# Designing a minibinder against an SCP2 sterol-binding domain

The target is an SCP2 sterol-binding domain-containing protein from Anaerolinea sp.

Target sequence: MQEPEKNRITQILLQAFQPEKAGAIKAVIQVELSGMNGGNYYLRIENGHLEGGEGRVEKPHLTLVSDMQTLMDILQKKSDPMNAFFQGRLQVKG

Starting binder: SEIVEKYIEKFLEYFRKYGKSFVKDLTLFFKIWDELFGLKGPVDEDDPEAREQERAKRAFKAAMKEALKEEDIDEEELEEILEEAAAAA

Modelled complex:
């Protein structure tokens, strides 16, 4: 699930991203995925653009912690991000 | 309701663990997922529980905005804001 899952995550996020609603939003989001196929990833939003990559960033505005299945459920709209947070399947840190 | 009480307790747990900075962090999280990615889960308009969940989420987003207006807030004040927002929804 390594390269295909990462590729699918990037494709889904790029497809869902709405640059016209980004406005002046500038945010760096660290994503920590637990489990066998987990790892550290980031999203960078700036000037109406989204980019993503592997690794850790120094000063993220937000850190999301979940397992891969939870993130995939959210990206596939099988689970609501806010519901995942309340159920403890997703952690949100600053 | 049970959903509302569970959500309030979750916010209070986060507040105890992270302090008031959690309010800012959570507000940003909701903004990104609601506005930039549109990754809202399915809503069955004929399901009363799904409708209650949507009302609760809307109320607590508003509560977070109210909590951000407070320069210094403690757990009791946060609980009051959450309870008032839930009652108004």
């Amino acid at each position: 699930m390594q390269e295909p899952e990462k590729n699918r995550i990037t494709q889904i996020l790029l497809q869902a991203f709405q640059p016209e609603k980004a406005g002046a939003i500038k945010a760096v989001i660290q994503v920590e995925l637990s489990g066998m196929n987990g790892g550290n990833y980031y999203l960078r939003i700036e000037n109406g653009h989204l980019e993503g990559g592997e690794g850790r960033v120094e000063k993220p505005h937000l850190t999301l912690v979940s397992d891969m299945q939870t993130l995939m459920d959210i990206l596939q709209k099988k689970s609501d991000p806010m519901n995942a947070f309340f159920q403890g399947r997703l952690q949100v840190k600053g | 309701s049970e959903i509302v009480e569970k959500y309030i307790e979750k916010f209070l747990e986060y507040f105890r663990k992270y302090g008031k900075s959690f309010v800012k962090d959570l507000t940003l999280f909701f903004k990104i997922w609601d506005e930039l990615f549109g990754l809202k889960g399915p809503v069955d308009e004929d399901d009363p529980e799904a409708r209650e969940q949507e009302r609760a989420k809307r109320a607590f987003k508003a509560a977070m905005k109210e909590a951000l207006k407070e320069e210094d807030i403690d757990e009791e004040e946060l609980e009051e804001i959450l309870e008032e927002a839930a009652a108004a929804a």

All structures and outcomes here are computed, not measured, with each effect judged by comparing predicted interfaces.

## Trial 1

What happens when the starting binder, the first baseline, takes D25E and K31R in helix 2 and L39V in the following loop?

Result: Predicted binding is reduced. Each change keeps its chemical class, yet E25 loses the hydrogen bond to the target's G94 backbone, and V39 trades target K77 for I74. R31 still touches target I25. Backbone hydrogen bonds to target Q18 and D80 also disappear, which may contribute.

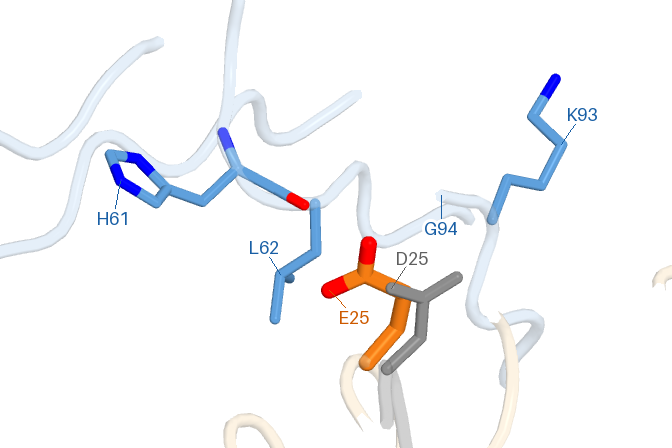
D25E near target H61, L62, K93 and G94, with the old side chain gray, the new one orange and the target's residues blue. Only one of the repeated predictions is pictured each time, with dashes for its possible hydrogen bonds; the text goes by what most predictions agree on, which may be fewer bonds.

## Trial 2

How does helix 2 respond to D25R, L26F and F37L?

Result: The modelled interface improves. The longer R25 hydrogen-bonds to the backbone of target H61 as well as G94. F26 spreads its ring across target M82, F85 and F86, a greasy patch suited to aromatics, while binder F22 takes over the contact with V92. L37 keeps target L13, A16 and F17 but gives up L50. The credit cannot be divided, and all three changes enter the baseline.

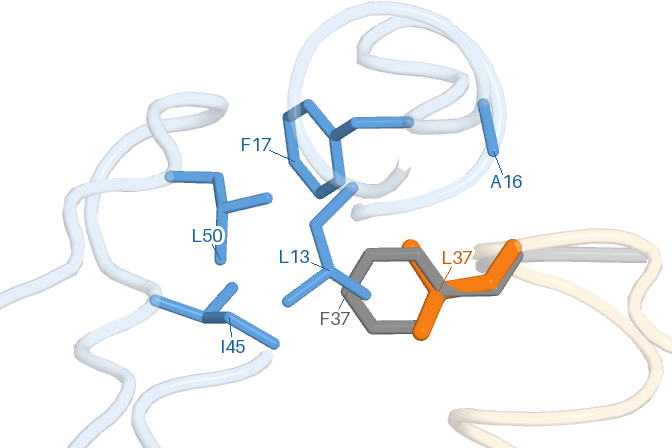
F37L beside target L13, A16, F17, I45 and L50.

## Trial 3

What does K61R do in helix 3?

Result: The variant is expected to be a weaker binder. K61 lies against target M82, whereas R61 finds no lasting partner. The charge is conserved, so lysine's contribution may come from how its hydrocarbon stem fits.

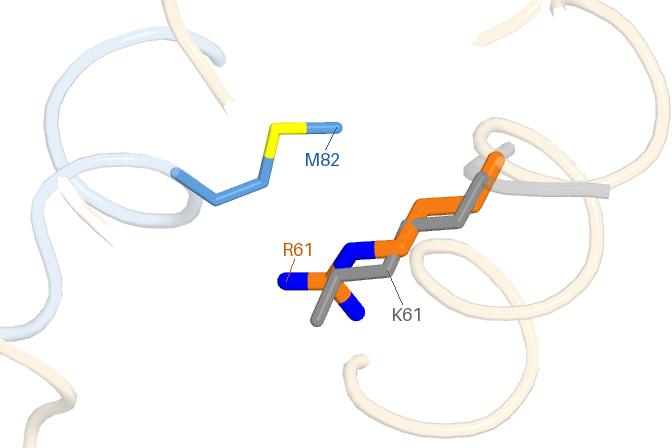
K61R near target M82.

## Trial 4

What follows from adding a methyl group to the loop with G41A?

Result: This is a predicted loss. G41 makes a backbone hydrogen bond to target D80. A41 touches S79 and D80 but lacks that bond, and binder L39 and P42 lose contact with target K77 and K78. Glycine probably permits a loop shape that alanine disturbs.

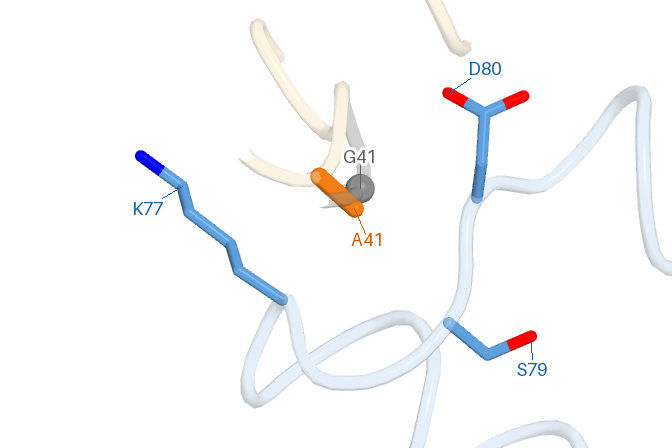
G41A beside target K77, S79 and D80.

## Trial 5

And K40P, one residue earlier in the loop?

Result: The modelled interface deteriorates sharply. Both residues only graze target K77, D80 and P81, so local contacts do not explain it. Proline may constrain the loop and unsettle helix 2, where binder F29 and W33 lose target V92 and L64, respectively.

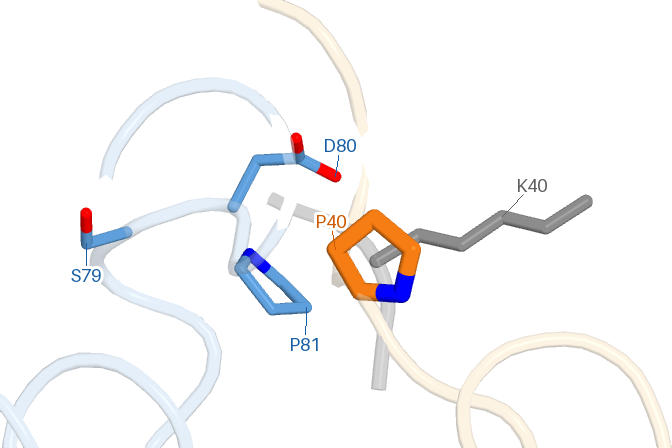
K40P near target S79, D80 and P81.

## Trial 6

What is the joint effect of F11E in helix 1, L36T in helix 2 and G41A in the loop?

Result: Predicted binding is greatly reduced. E11 gives up a marginal contact with target F86. The smaller, polar T36 hydrogen-bonds to the target's K21 backbone but no longer reaches I25 or I45. A41 again lacks the bond to target D80. Since G41A is unfavorable alone, the share of the other changes is uncertain.

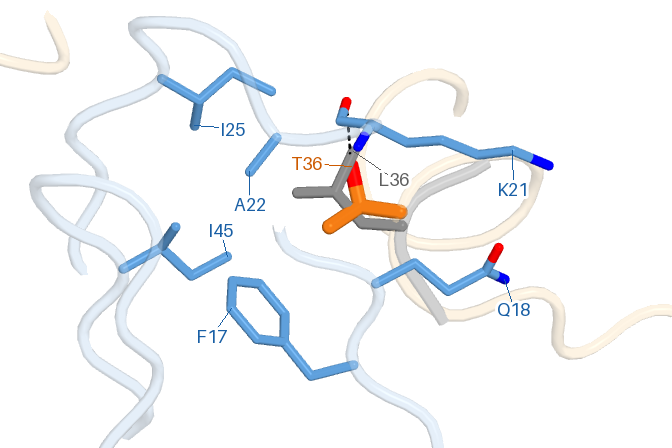
L36T among target F17, Q18, K21, A22, I25 and I45.

## Trial 7

How do R25I and F29Y in helix 2 fare alongside Q53H in helix 3?

Result: Together they are expected to reduce affinity. Isoleucine's side chain cannot hydrogen-bond, so position 25 loses its links to the target's H61 and G94 backbone. Y29 keeps its hydrophobic neighbors and bonds to the backbone of target P81, while H53 bonds to D80 where Q53 bonded to N83. The binder also shifts position, making the cause hard to locate.

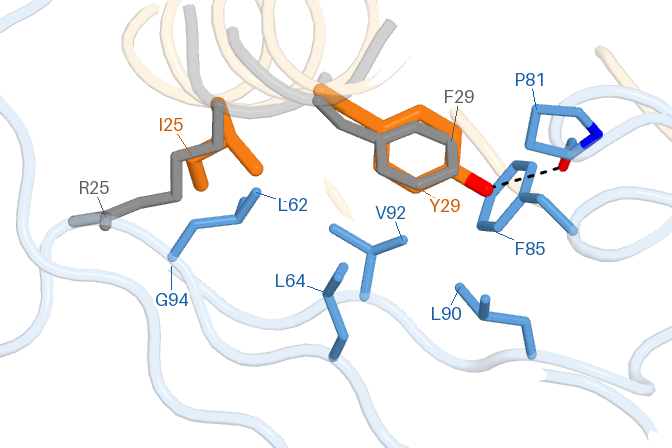
F29Y and R25I with target L62, L64, P81, F85, L90, V92 and G94.

## Trial 8

What does shortening an acidic side chain in helix 2 with E35D do?

Result: Predicted binding is reduced. The backbone hydrogen bond to target Q18 persists, so the contacts offer no explanation. Aspartate's lower helix propensity is one possibility.

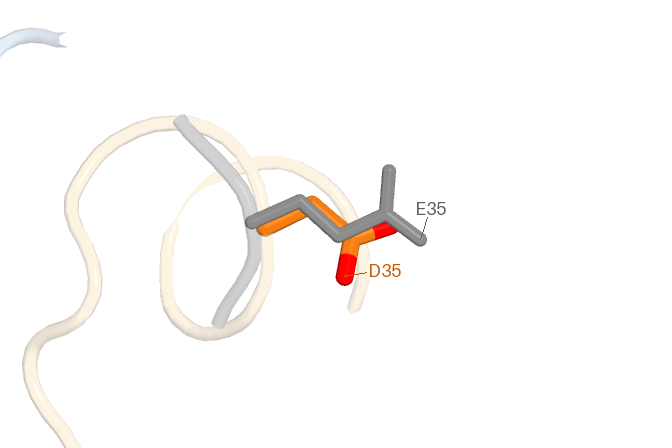
E35D, with no target residue close enough to be drawn.

## Trial 9

What comes of F26L, I32A and L37Q, all in helix 2?

Result: A large predicted loss follows, and the binder can no longer be placed reliably. In the baseline, F26 covers target M82, F85 and F86, I32 meets I29 and I45, and L37 meets L13, A16 and F17. Shrinking two side chains and making the third polar probably removes too much hydrophobic contact. The starting design tolerates L26, so that change alone is an unlikely explanation.

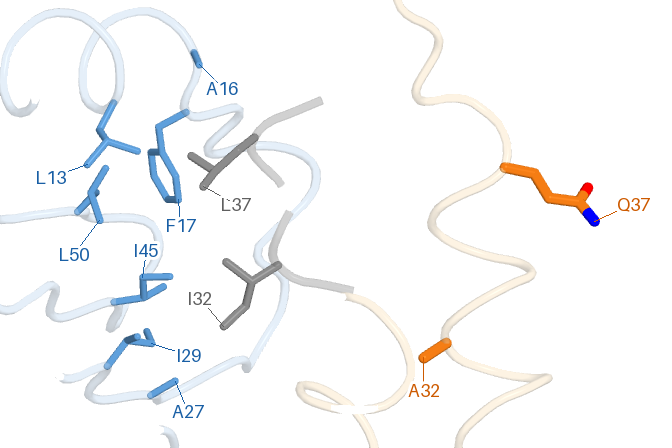
L37Q and I32A laid onto the baseline's pose, near target L13, A16, F17, A27, I29, I45 and L50.

## Trial 10

Does moving a side-chain branch in helix 2, with L36I, matter?

Result: The change is expected to enhance affinity. I36 retains target F17, K21 and A22 and adds further backbone hydrogen bonding to Q18. It gives up target I25 and I45, as T36 did, so those contacts appear dispensable. A nonpolar, beta-branched side chain may seat this end of the helix better, even though binder D34 now approaches the like-charged target D80. L36I joins the baseline.

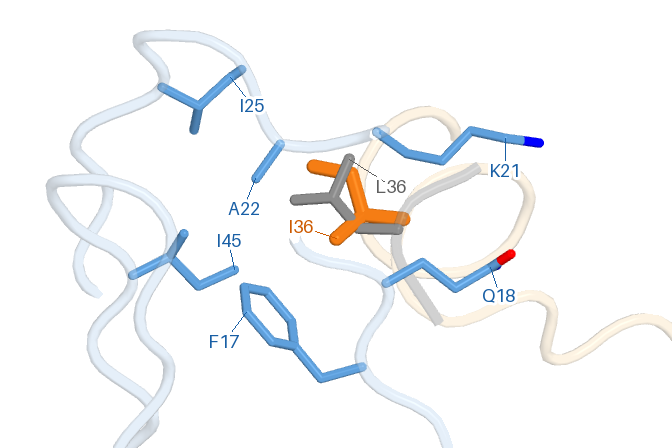
L36I among target F17, Q18, K21, A22, I25 and I45.

## Trial 11

What happens when G38Y puts a ring at the start of the loop?

Result: The variant is expected to be a much weaker binder. G38 only skirts target Q18 and K77. Y38 rests against Q18, but I36 loses its added bond there, and R25 loses its bond to target G94. The turn out of helix 2 may need glycine's flexibility or small size.

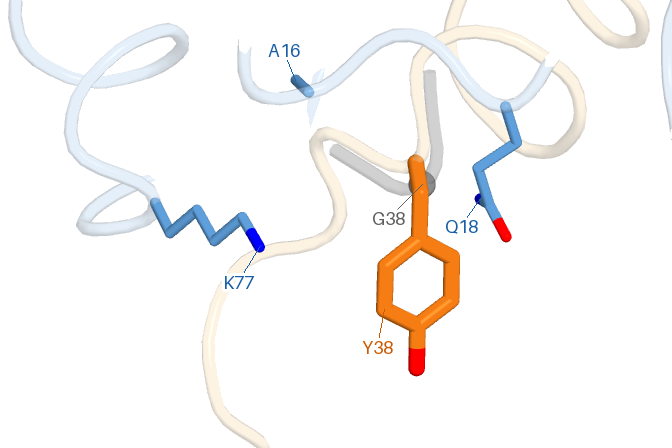
G38Y near target A16, Q18 and K77.

## Trial 12

How does F30M in helix 2 compare with the baseline?

Result: It brings a predicted gain. Both side chains contact target M82, but flexible methionine may fit it more easily than a rigid ring. Elsewhere, binder L28 now reaches target H61, and binder E35 reaches K21. F30M is carried forward.

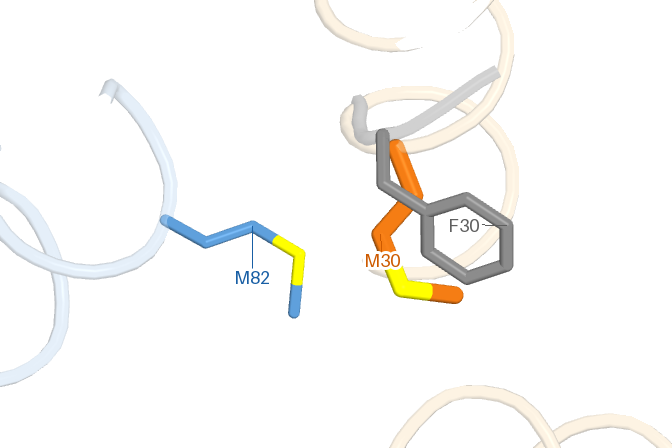
F30M beside target M82.

## Trial 13

What do F26R and L37I in helix 2 do together with K40W in the loop?

Result: Predicted binding falls steeply, leaving no trustworthy placement of the binder. R26 introduces charge where phenylalanine covered target M82, F85 and F86, a plausible mismatch. I37 reshapes the side chain that met target L13 and F17, and W40 adds bulk to a position that only grazed the target. Any of them could contribute.

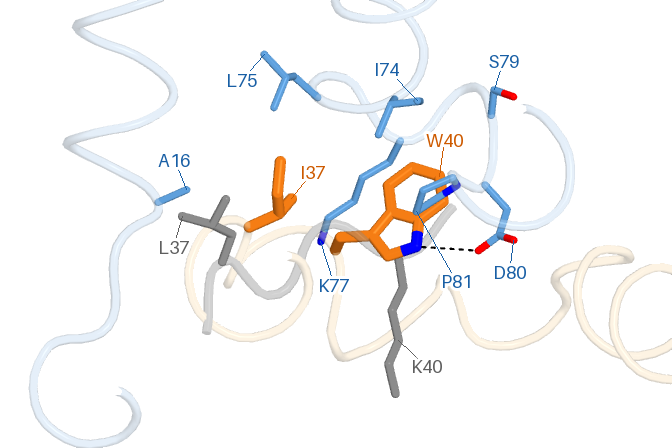
L37I and K40W near target A16, I74, L75, K77, S79, D80 and P81.

## Trial 14

What is the effect of Y18R in helix 1?

Result: The modelled interface deteriorates. Y18 lies against target K93 and G94. R18 keeps K93 and hydrogen-bonds to the V92 backbone but leaves G94, and binder Y7 loses its bond to target N83. A flat ring may suit this spot better than a positive charge beside lysine.

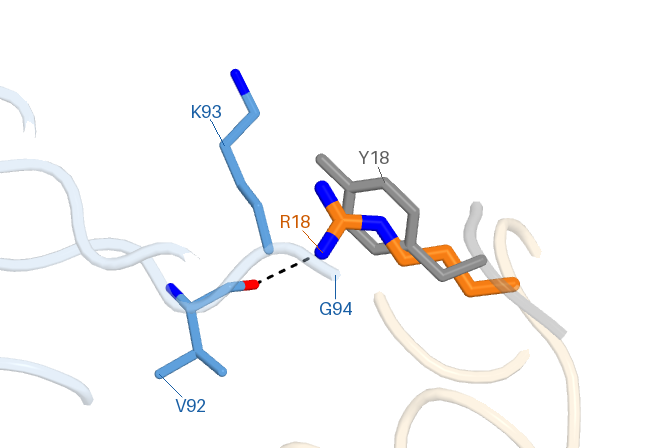
Y18R beside target V92, K93 and G94.

## Trial 15

What about one change per helix: Y7V, R25E and K57I?

Result: The combination is expected to reduce affinity greatly. V7 keeps target F86 but cannot bond to N83. E25 bonds to the target's G94 backbone but not to H61. I57 touches target M82 and F86 but forfeits the salt bridge with D80. The lost polar links are a likely cause, though none is tested alone.

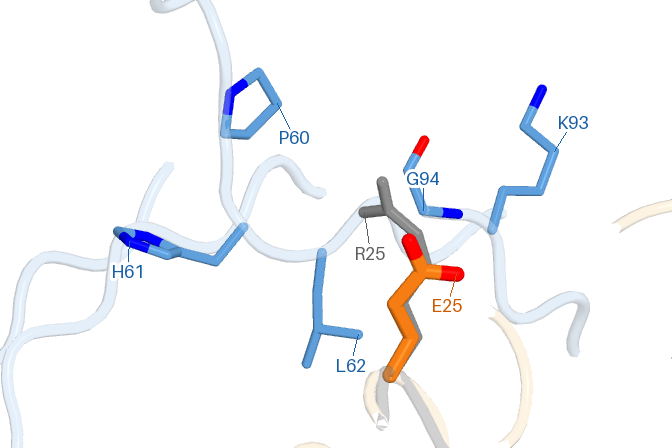
R25E near target P60, H61, L62, K93 and G94.

## Trial 16

What does K10R do in helix 1?

Result: Predicted binding is essentially unchanged. R10 keeps lysine's contact with target F86 and adds a hydrogen bond to its backbone, perhaps one that water supplies equally well. The baseline retains K10.

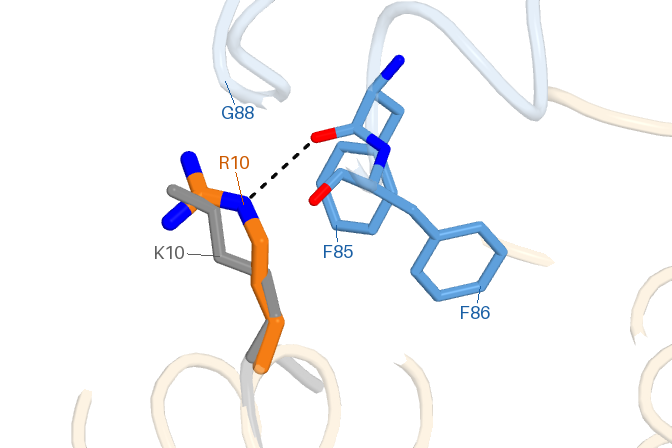
K10R near target F85, F86 and G88.

## The final design

The best design carries D25R, L26F, F30M, L36I and F37L. Its interface is confidently modelled, and it is expected to be a much stronger binder than the start.

Final binder: SEIVEKYIEKFLEYFRKYGKSFVKRFTLFMKIWDEILGLKGPVDEDDPEAREQERAKRAFKAAMKEALKEEDIDEEELEEILEEAAAAA

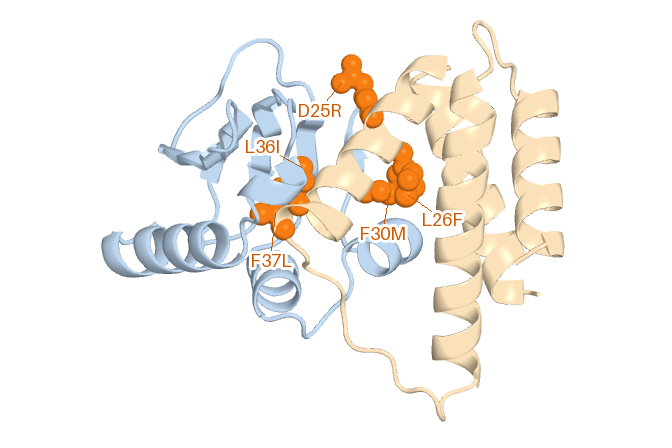
The final complex, with the target pale blue, the binder pale orange and side chains that differ from the start as orange spheres.

## What this target wants

The predictions favor a hydrophobic face on binder helix 2. F22, F26 and F29 cover the target surface around M82, F85, F86 and V92, while F29, I32 and W33 reach L62, L64, I29, I45 and P81. Flexible M30 suits target M82, and aliphatic I36 and L37 suit the region around F17. From helix 1, aromatic Y18 is favored against target K93 and G94.

Polar links border this face: binder R25 to the target's H61 and G94 backbone, Y7 and Q53 to N83, K57 to D80, and the backbones of I36 and G41 to Q18 and D80, respectively. Support for many of these side chains comes only from modelled contacts or combined changes.

The predictions argue against replacing G38 or G41, putting proline at position 40, or making the hydrophobic face polar. They also favor keeping binder E35 and K61, where even conservative swaps bring predicted losses.